Scientist: The target is an HMG box domain-containing protein from Rhizopus, possibly just one domain of it. Its sequence is MSLSKLFSNLTIQTRSISSYRHMHPTKFVSILQNVPMKPRSAWQVFIREHLKGTKTTQEGLTKSSTELSAKWKALSGHEKQKYYTIYESEKDAYEKAFAVAVNNASPKQFYQENLLRKKYKLPLLVDPKKPKRPLNAYLSYYQALRDSKHASMEGQPVAEQAKIVGRLYKELPESEKKIYKDKANQAMEQYKKQVAEYNREAGIHA

The starting design is a 73-residue minibinder: MTMFDVLEEYGFSERENELVMQLYQVFGDSSSQLRRLADALDENRDEVDEFVNNVDDDMEISEFISGFIAKYL

Where does it sit on the target?

Colleague: Binder helices 2 and 5 cover a hydrophobic patch that includes the target's Leu135, Tyr138, Leu139, Tyr142 and Val158, with lysines and arginines around it. All the structures and binding effects here are computed, and none is an experimental measurement.

Scientist: The first step is L7R. Binder Leu7, in helix 1, has no stable contact with the target. What does arginine do?

Colleague: Predicted binding is about the same, so the start remains the running best. Arg7 rests against target Val126, but the binder shifts, its Phe4 leaving Val126 and its Asp58 no longer packing against target Lys181. The gain and losses may cancel.

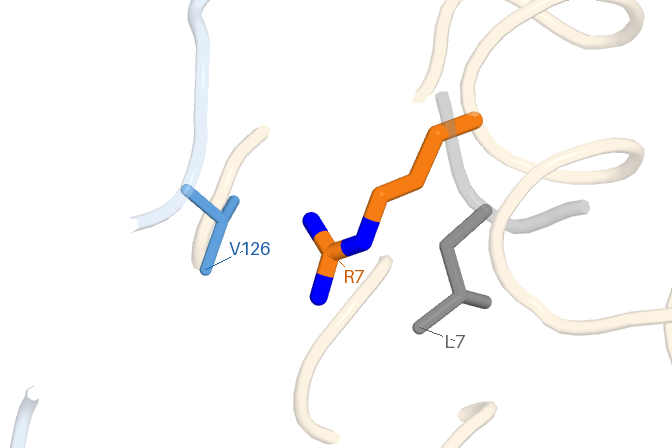
L7R beside target Val126, with the old side chain gray, the new one orange and target residues blue. Throughout, dashed lines are the polar contacts of just the one model drawn; some don't hold up in repeat predictions, and the text doesn't count them.

Scientist: Next is Q22M+F27Y, in helix 2. Binder Gln22 hydrogen-bonds to the backbone of target Pro134 and touches Leu135, while binder Phe27 lies against target Tyr142 and Val158.

Colleague: The pair is predicted to be harmful and is dropped. No reliable bound arrangement emerges. Methionine cannot reproduce the amide's hydrogen bond, and tyrosine brings a hydroxyl to a greasy surface, so either could be responsible.

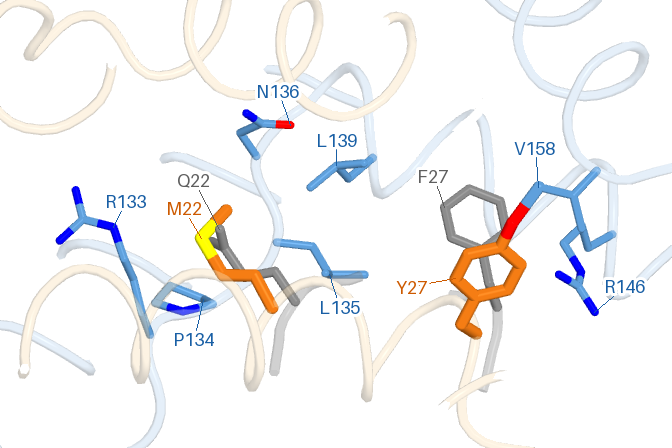
Q22M+F27Y, with target residues including Pro134, Leu135, Leu139 and Val158.

Scientist: What about M21E? Binder Met21, also in helix 2, makes no lasting contact.

Colleague: The predicted effect is positive, and this becomes the running best. Glu21 forms a salt bridge with target Lys132. The binder shifts, so its Phe4 meets target Phe98, its Gln22 hydrogen-bonds to the backbone of target Arg133, and its Phe27 backbone bonds to target Arg146. The new charge pair probably helps seat the helix.

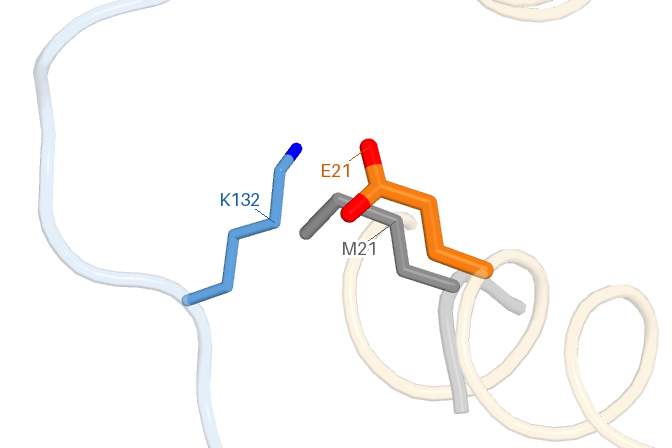
M21E beside target Lys132.

Scientist: With Glu21 in place, the next step is R15A. Binder Arg15, in helix 2, leans on target Arg133, putting like charges close together.

Colleague: Predicted binding is much weaker, with no dependable placement of the binder, so Arg15 stays. Its packing, or its support of the binder's own structure, may outweigh the repulsion.

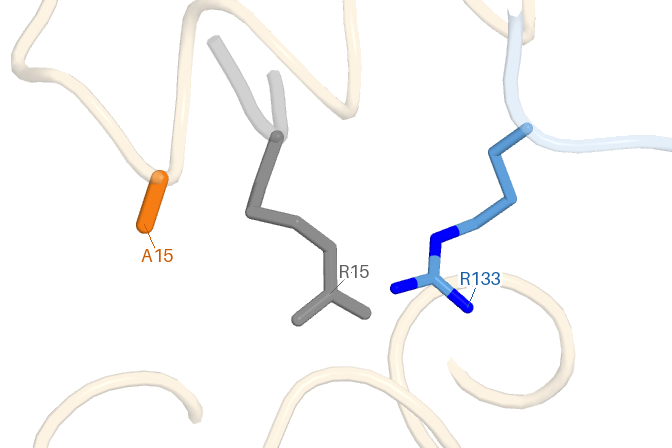
R15A beside target Arg133.

Scientist: And Q22Y+D58Y? Binder Gln22 bonds to the target backbone at Arg133 and Pro134. Binder Asp58, in helix 5, hydrogen-bonds to target Tyr169 and touches Lys181.

Colleague: The predicted effect is strongly negative, and neither is kept. The docking becomes uncertain. Bulky rings may disrupt the hydrogen bonds at both sites, but this step cannot divide the blame.

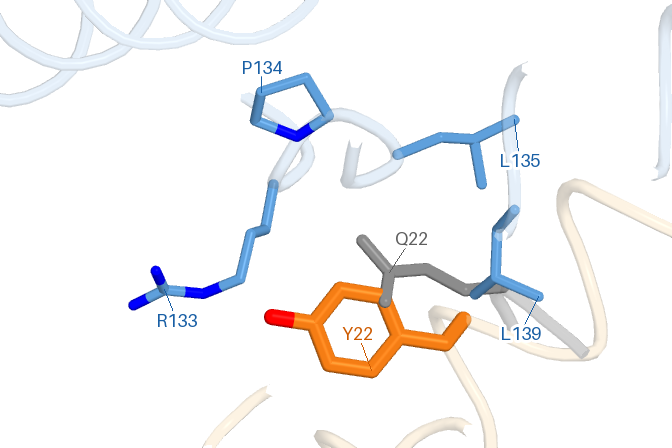
Q22Y with target Arg133, Pro134, Leu135 and Leu139.

Scientist: D58W changes only that aspartate, next to target Tyr169 and Lys181. How does it fare?

Colleague: It is predicted to be very harmful, so Asp58 remains. There is no trustworthy complex to inspect, but the position probably suits a small, negative hydrogen-bond acceptor better than a large ring. That would fit the tyrosine variant too.

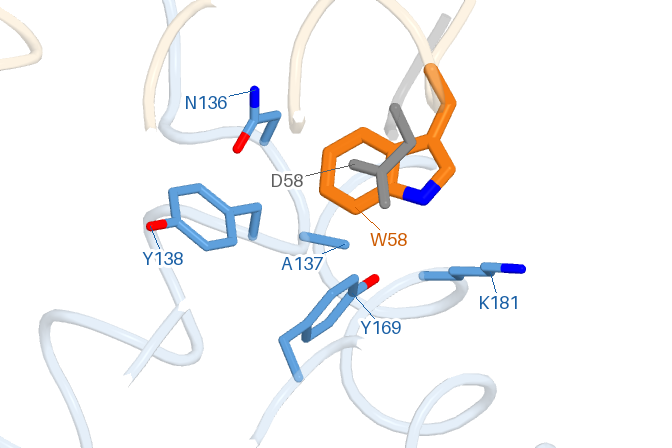
D58W with target residues including Tyr138, Tyr169 and Lys181.

Scientist: Then comes S62F. Binder Ser62, in helix 5, sits against target Tyr138 and Tyr169.

Colleague: Predicted binding is weaker, and serine stays. The binder's position is unresolved. Although aromatic rings often pack well together, there may be too little room for another beside these tyrosines.

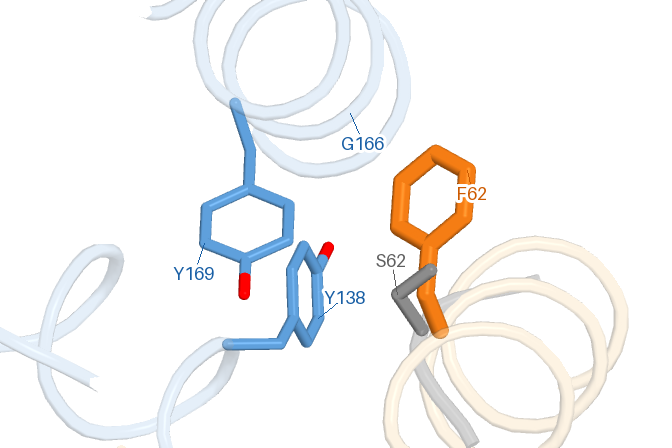
S62F with target Tyr138, Gly166 and Tyr169.

Scientist: What happens with I65N? Binder Ile65, a turn further along, contacts target Tyr138 and Leu139.

Colleague: This substitution has a negative predicted effect and is set aside. No clear binding mode appears. Asparagine likely gives up hydrophobic packing and places an amide where it is hard to satisfy with hydrogen bonds.

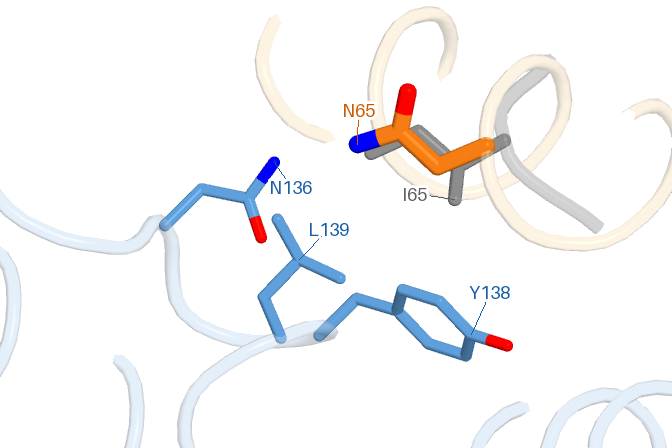
I65N with target Asn136, Tyr138 and Leu139.

Scientist: Next is Q22S+S66Y. Binder Gln22 holds the target backbone at Arg133 and Pro134, and binder Ser66, in helix 5, hydrogen-bonds to target Tyr138.

Colleague: Together they make predicted binding far weaker, leaving the running best unchanged. The geometry is uncertain. Serine may be too short to reach the backbone, and tyrosine may crowd helix 5 against the target, but neither effect is isolated.

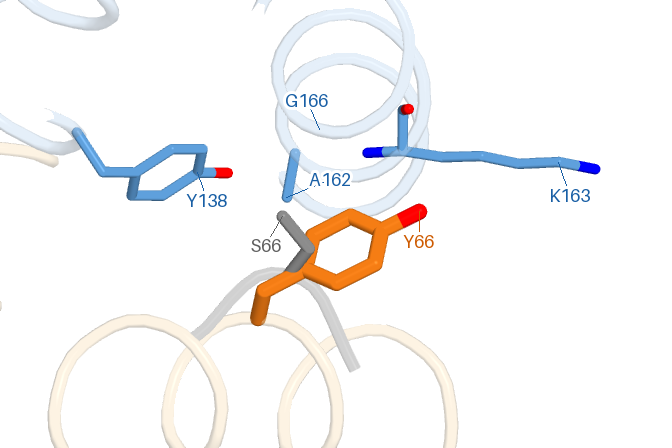
S66Y with target Tyr138, Ala162, Lys163 and Gly166.

Scientist: How about F4I+D29L? Binder Phe4, in helix 1, touches target Phe98 and Leu125. Binder Asp29, in a loop, forms a salt bridge with target Arg146.

Colleague: The pair is predicted to be very helpful, and both join the running best. Ile4 has no persistent contact, while Leu29 trades the salt bridge for packing against target Val158. Binder Phe27 gains target Ala162, and binder Ile61 reaches target Asn136. Binder Asp5 also escapes the like charge of target Glu95, though binder Gln25 leaves target Leu135 and Phe27 loses its backbone bond to Arg146. Broader hydrophobic coverage is a plausible reason, but neither substitution can be credited alone.

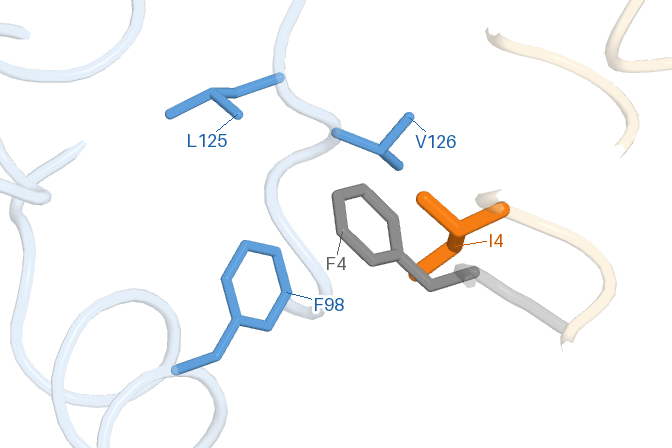
F4I with target Phe98, Leu125 and Val126.

Scientist: On that design, what does F27D+S62Y do? Binder Phe27 now contacts target Leu139, Tyr142, Val158 and Ala162, and binder Ser62 still adjoins target Tyr138 and Tyr169.

Colleague: A large negative effect is predicted, so both are discarded. The binder finds no convincing placement. Aspartate would put a charge into the hydrophobic patch, and tyrosine may crowd position 62, as suspected for phenylalanine.

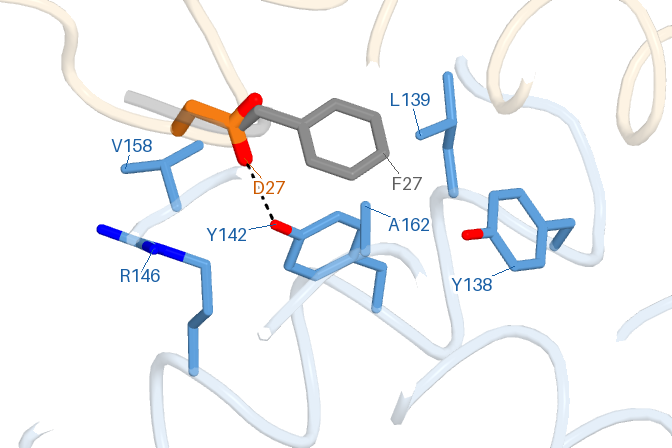
F27D with target residues including Leu139, Tyr142, Val158 and Ala162.

Scientist: The next step is Q25E. Binder Gln25, in helix 2, hydrogen-bonds through its backbone to target Arg146.

Colleague: It is predicted to be harmless but brings no gain, so it is not carried forward. Glu25 keeps the same bond, presumably because a backbone interaction depends little on the side chain.

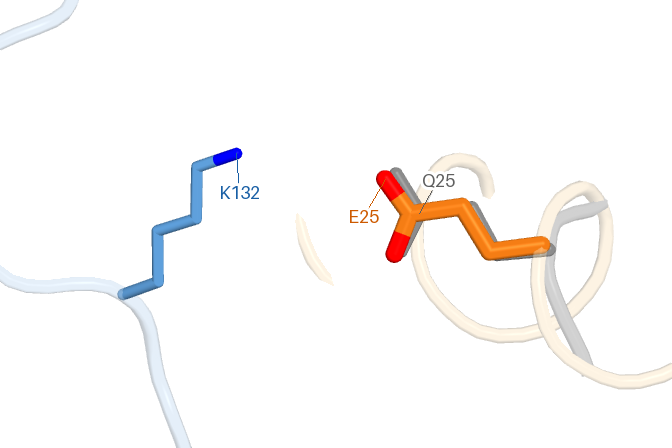
Q25E beside target Lys132.

Scientist: And Q33Y? Binder Gln33, in helix 3, only grazes target Val158.

Colleague: Predicted binding is much weaker, and Gln33 stays. Tyr33 makes no consistent contact, while binder Phe27 loses its packing with target Leu139 and binder Asp58 its packing with target Tyr169. The effect may be indirect, since the local contacts do not explain its size.

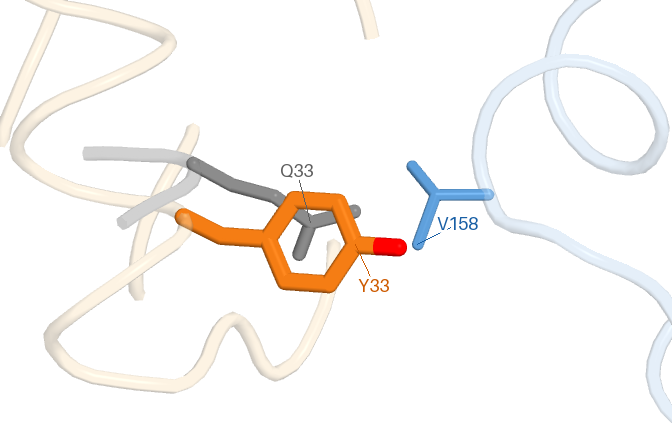
Q33Y beside target Val158.

Scientist: What of V26I+S62N? Binder Val26, in helix 2, nestles among target Leu135, Leu139, Tyr142 and Gln143, with a backbone bond to Arg146. Binder Ser62 lies against target Tyr138 and Tyr169.

Colleague: This combination is predicted to be very harmful and is dropped. Ile26 loses Leu139 but keeps the rest, and Asn62 leaves the tyrosines for Leu139. Binder Arg15, Phe27 and Ile61 lose their packing with target Arg133, Leu139 and Asn136, respectively. Even modest extra bulk may upset a close fit, at either position or both.

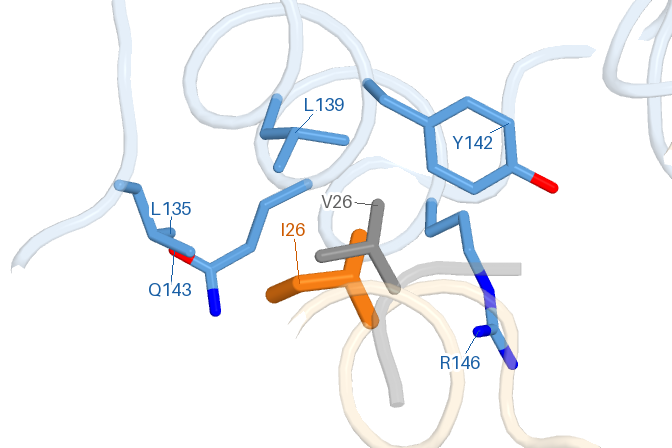
V26I with target Leu135, Leu139, Tyr142, Gln143 and Arg146.

Scientist: Then M59D. Binder Met59, in helix 5, lies along target Tyr169 and Lys170.

Colleague: The predicted effect is neutral, so the running best keeps methionine. Asp59 forms a salt bridge with target Lys177, and binder Glu63 pairs with target Lys170. These charge pairs may roughly repay the lost packing.

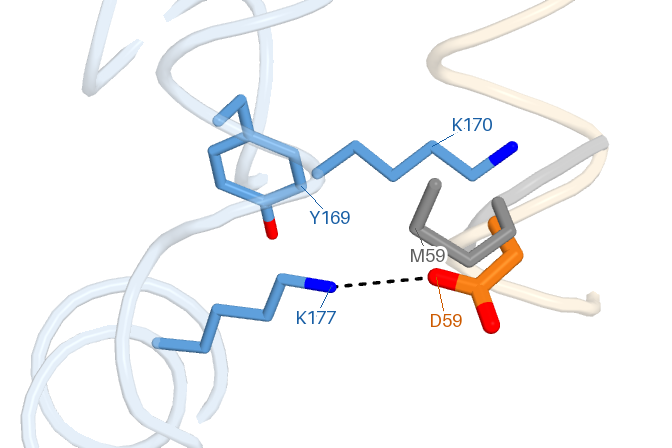
M59D with target Tyr169, Lys170 and Lys177.

Scientist: What does L23N+F27K do? Binder Leu23, in helix 2, touches target Leu139, and binder Phe27 spans target Leu139, Tyr142, Val158 and Ala162.

Colleague: It makes predicted binding far weaker, and neither substitution is retained. No credible complex results. Burying an amide and a charge in place of hydrophobic groups is probably costly, although their shares are unknown.

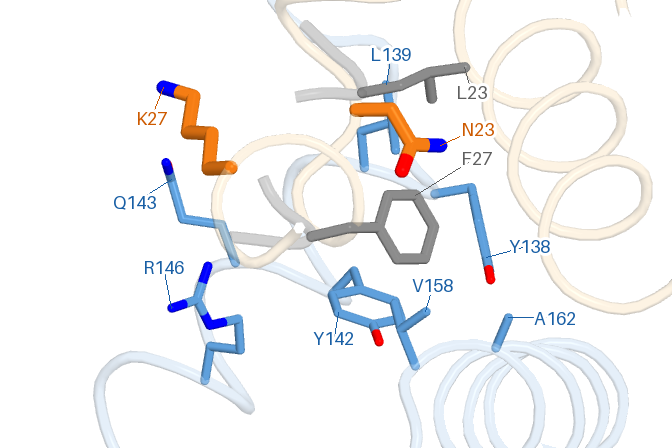
L23N+F27K laid onto the earlier design's pose, with target residues including Leu139, Tyr142, Val158 and Ala162.

Scientist: Next is I4Q+L7R, in helix 1. Neither Ile4 nor Leu7 of the binder engages the target steadily.

Colleague: Predicted binding is stronger, making this the running best. Gln4 lies against target Phe98 and Arg7 against target Val126. Binder Glu8 gains a salt bridge with target Lys38 and a hydrogen bond to Tyr94, suggesting a better seated helix. L7R alone is neutral in the starting design, so the gain could come from Gln4, the pairing or the changed background.

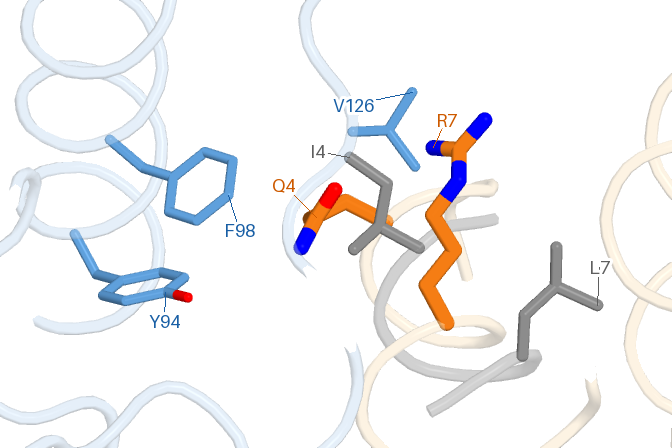
I4Q+L7R with target Tyr94, Phe98 and Val126.

Scientist: What about Q25E on this background? Binder Gln25 still has its backbone bond to target Arg146.

Colleague: Predicted binding hardly changes, and Gln25 stays. Glu25 only brushes target Lys132 and Arg146, while binder Glu9 gains contact with target Arg40. The added charge apparently finds no firm partner.

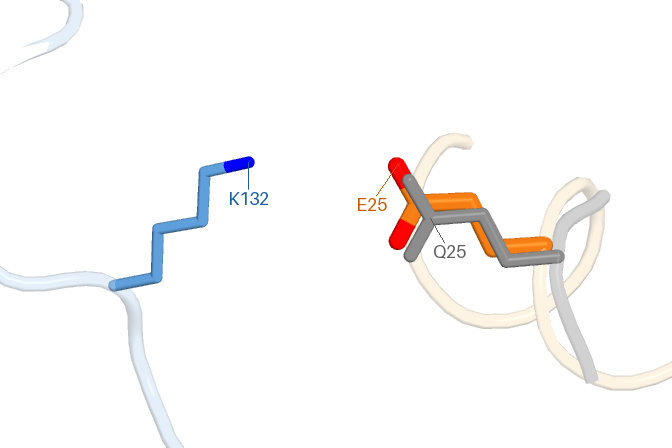
Q25E beside target Lys132.

Scientist: Which design is best overall?

Colleague: The one carrying F4Q+L7R+M21E+D29L relative to the start. Its predicted binding is far stronger, and its interface is modelled with confidence. Its sequence is MTMQDVREEYGFSERENELVEQLYQVFGLSSSQLRRLADALDENRDEVDEFVNNVDDDMEISEFISGFIAKYL

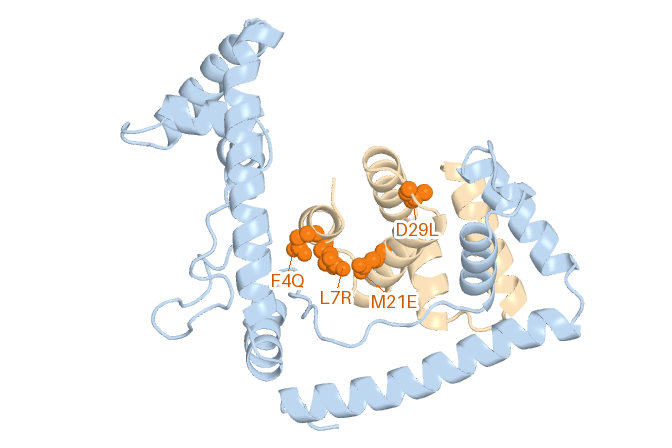
The whole final complex, with the target pale blue, the binder pale orange and side chains that differ from the start as orange spheres.

Scientist: So what does this target want from a binder?

Colleague: The predictions favor a hydrophobic center, with binder Leu23, Val26, Phe27, Leu29 and Ile65 covering the target's surface around Tyr138, Leu139, Tyr142 and Val158. Around it they favor well-placed polar groups: an acid at binder position 21 for target Lys132, glutamine at 22 for the target backbone, and aspartate at 58 for target Tyr169. Binder Gln4 and Arg7 together suit the edge at target Phe98 and Val126.

They also favor keeping binder Arg15 and Gln33, which look dispensable from their contacts, and small side chains at 62 and probably 66. They argue against large rings at binder positions 33, 58 and 62 and a polar residue at 65. Polar or charged replacements at 23 and 27, and replacing Gln22, look unfavorable too, though that evidence comes only from paired substitutions.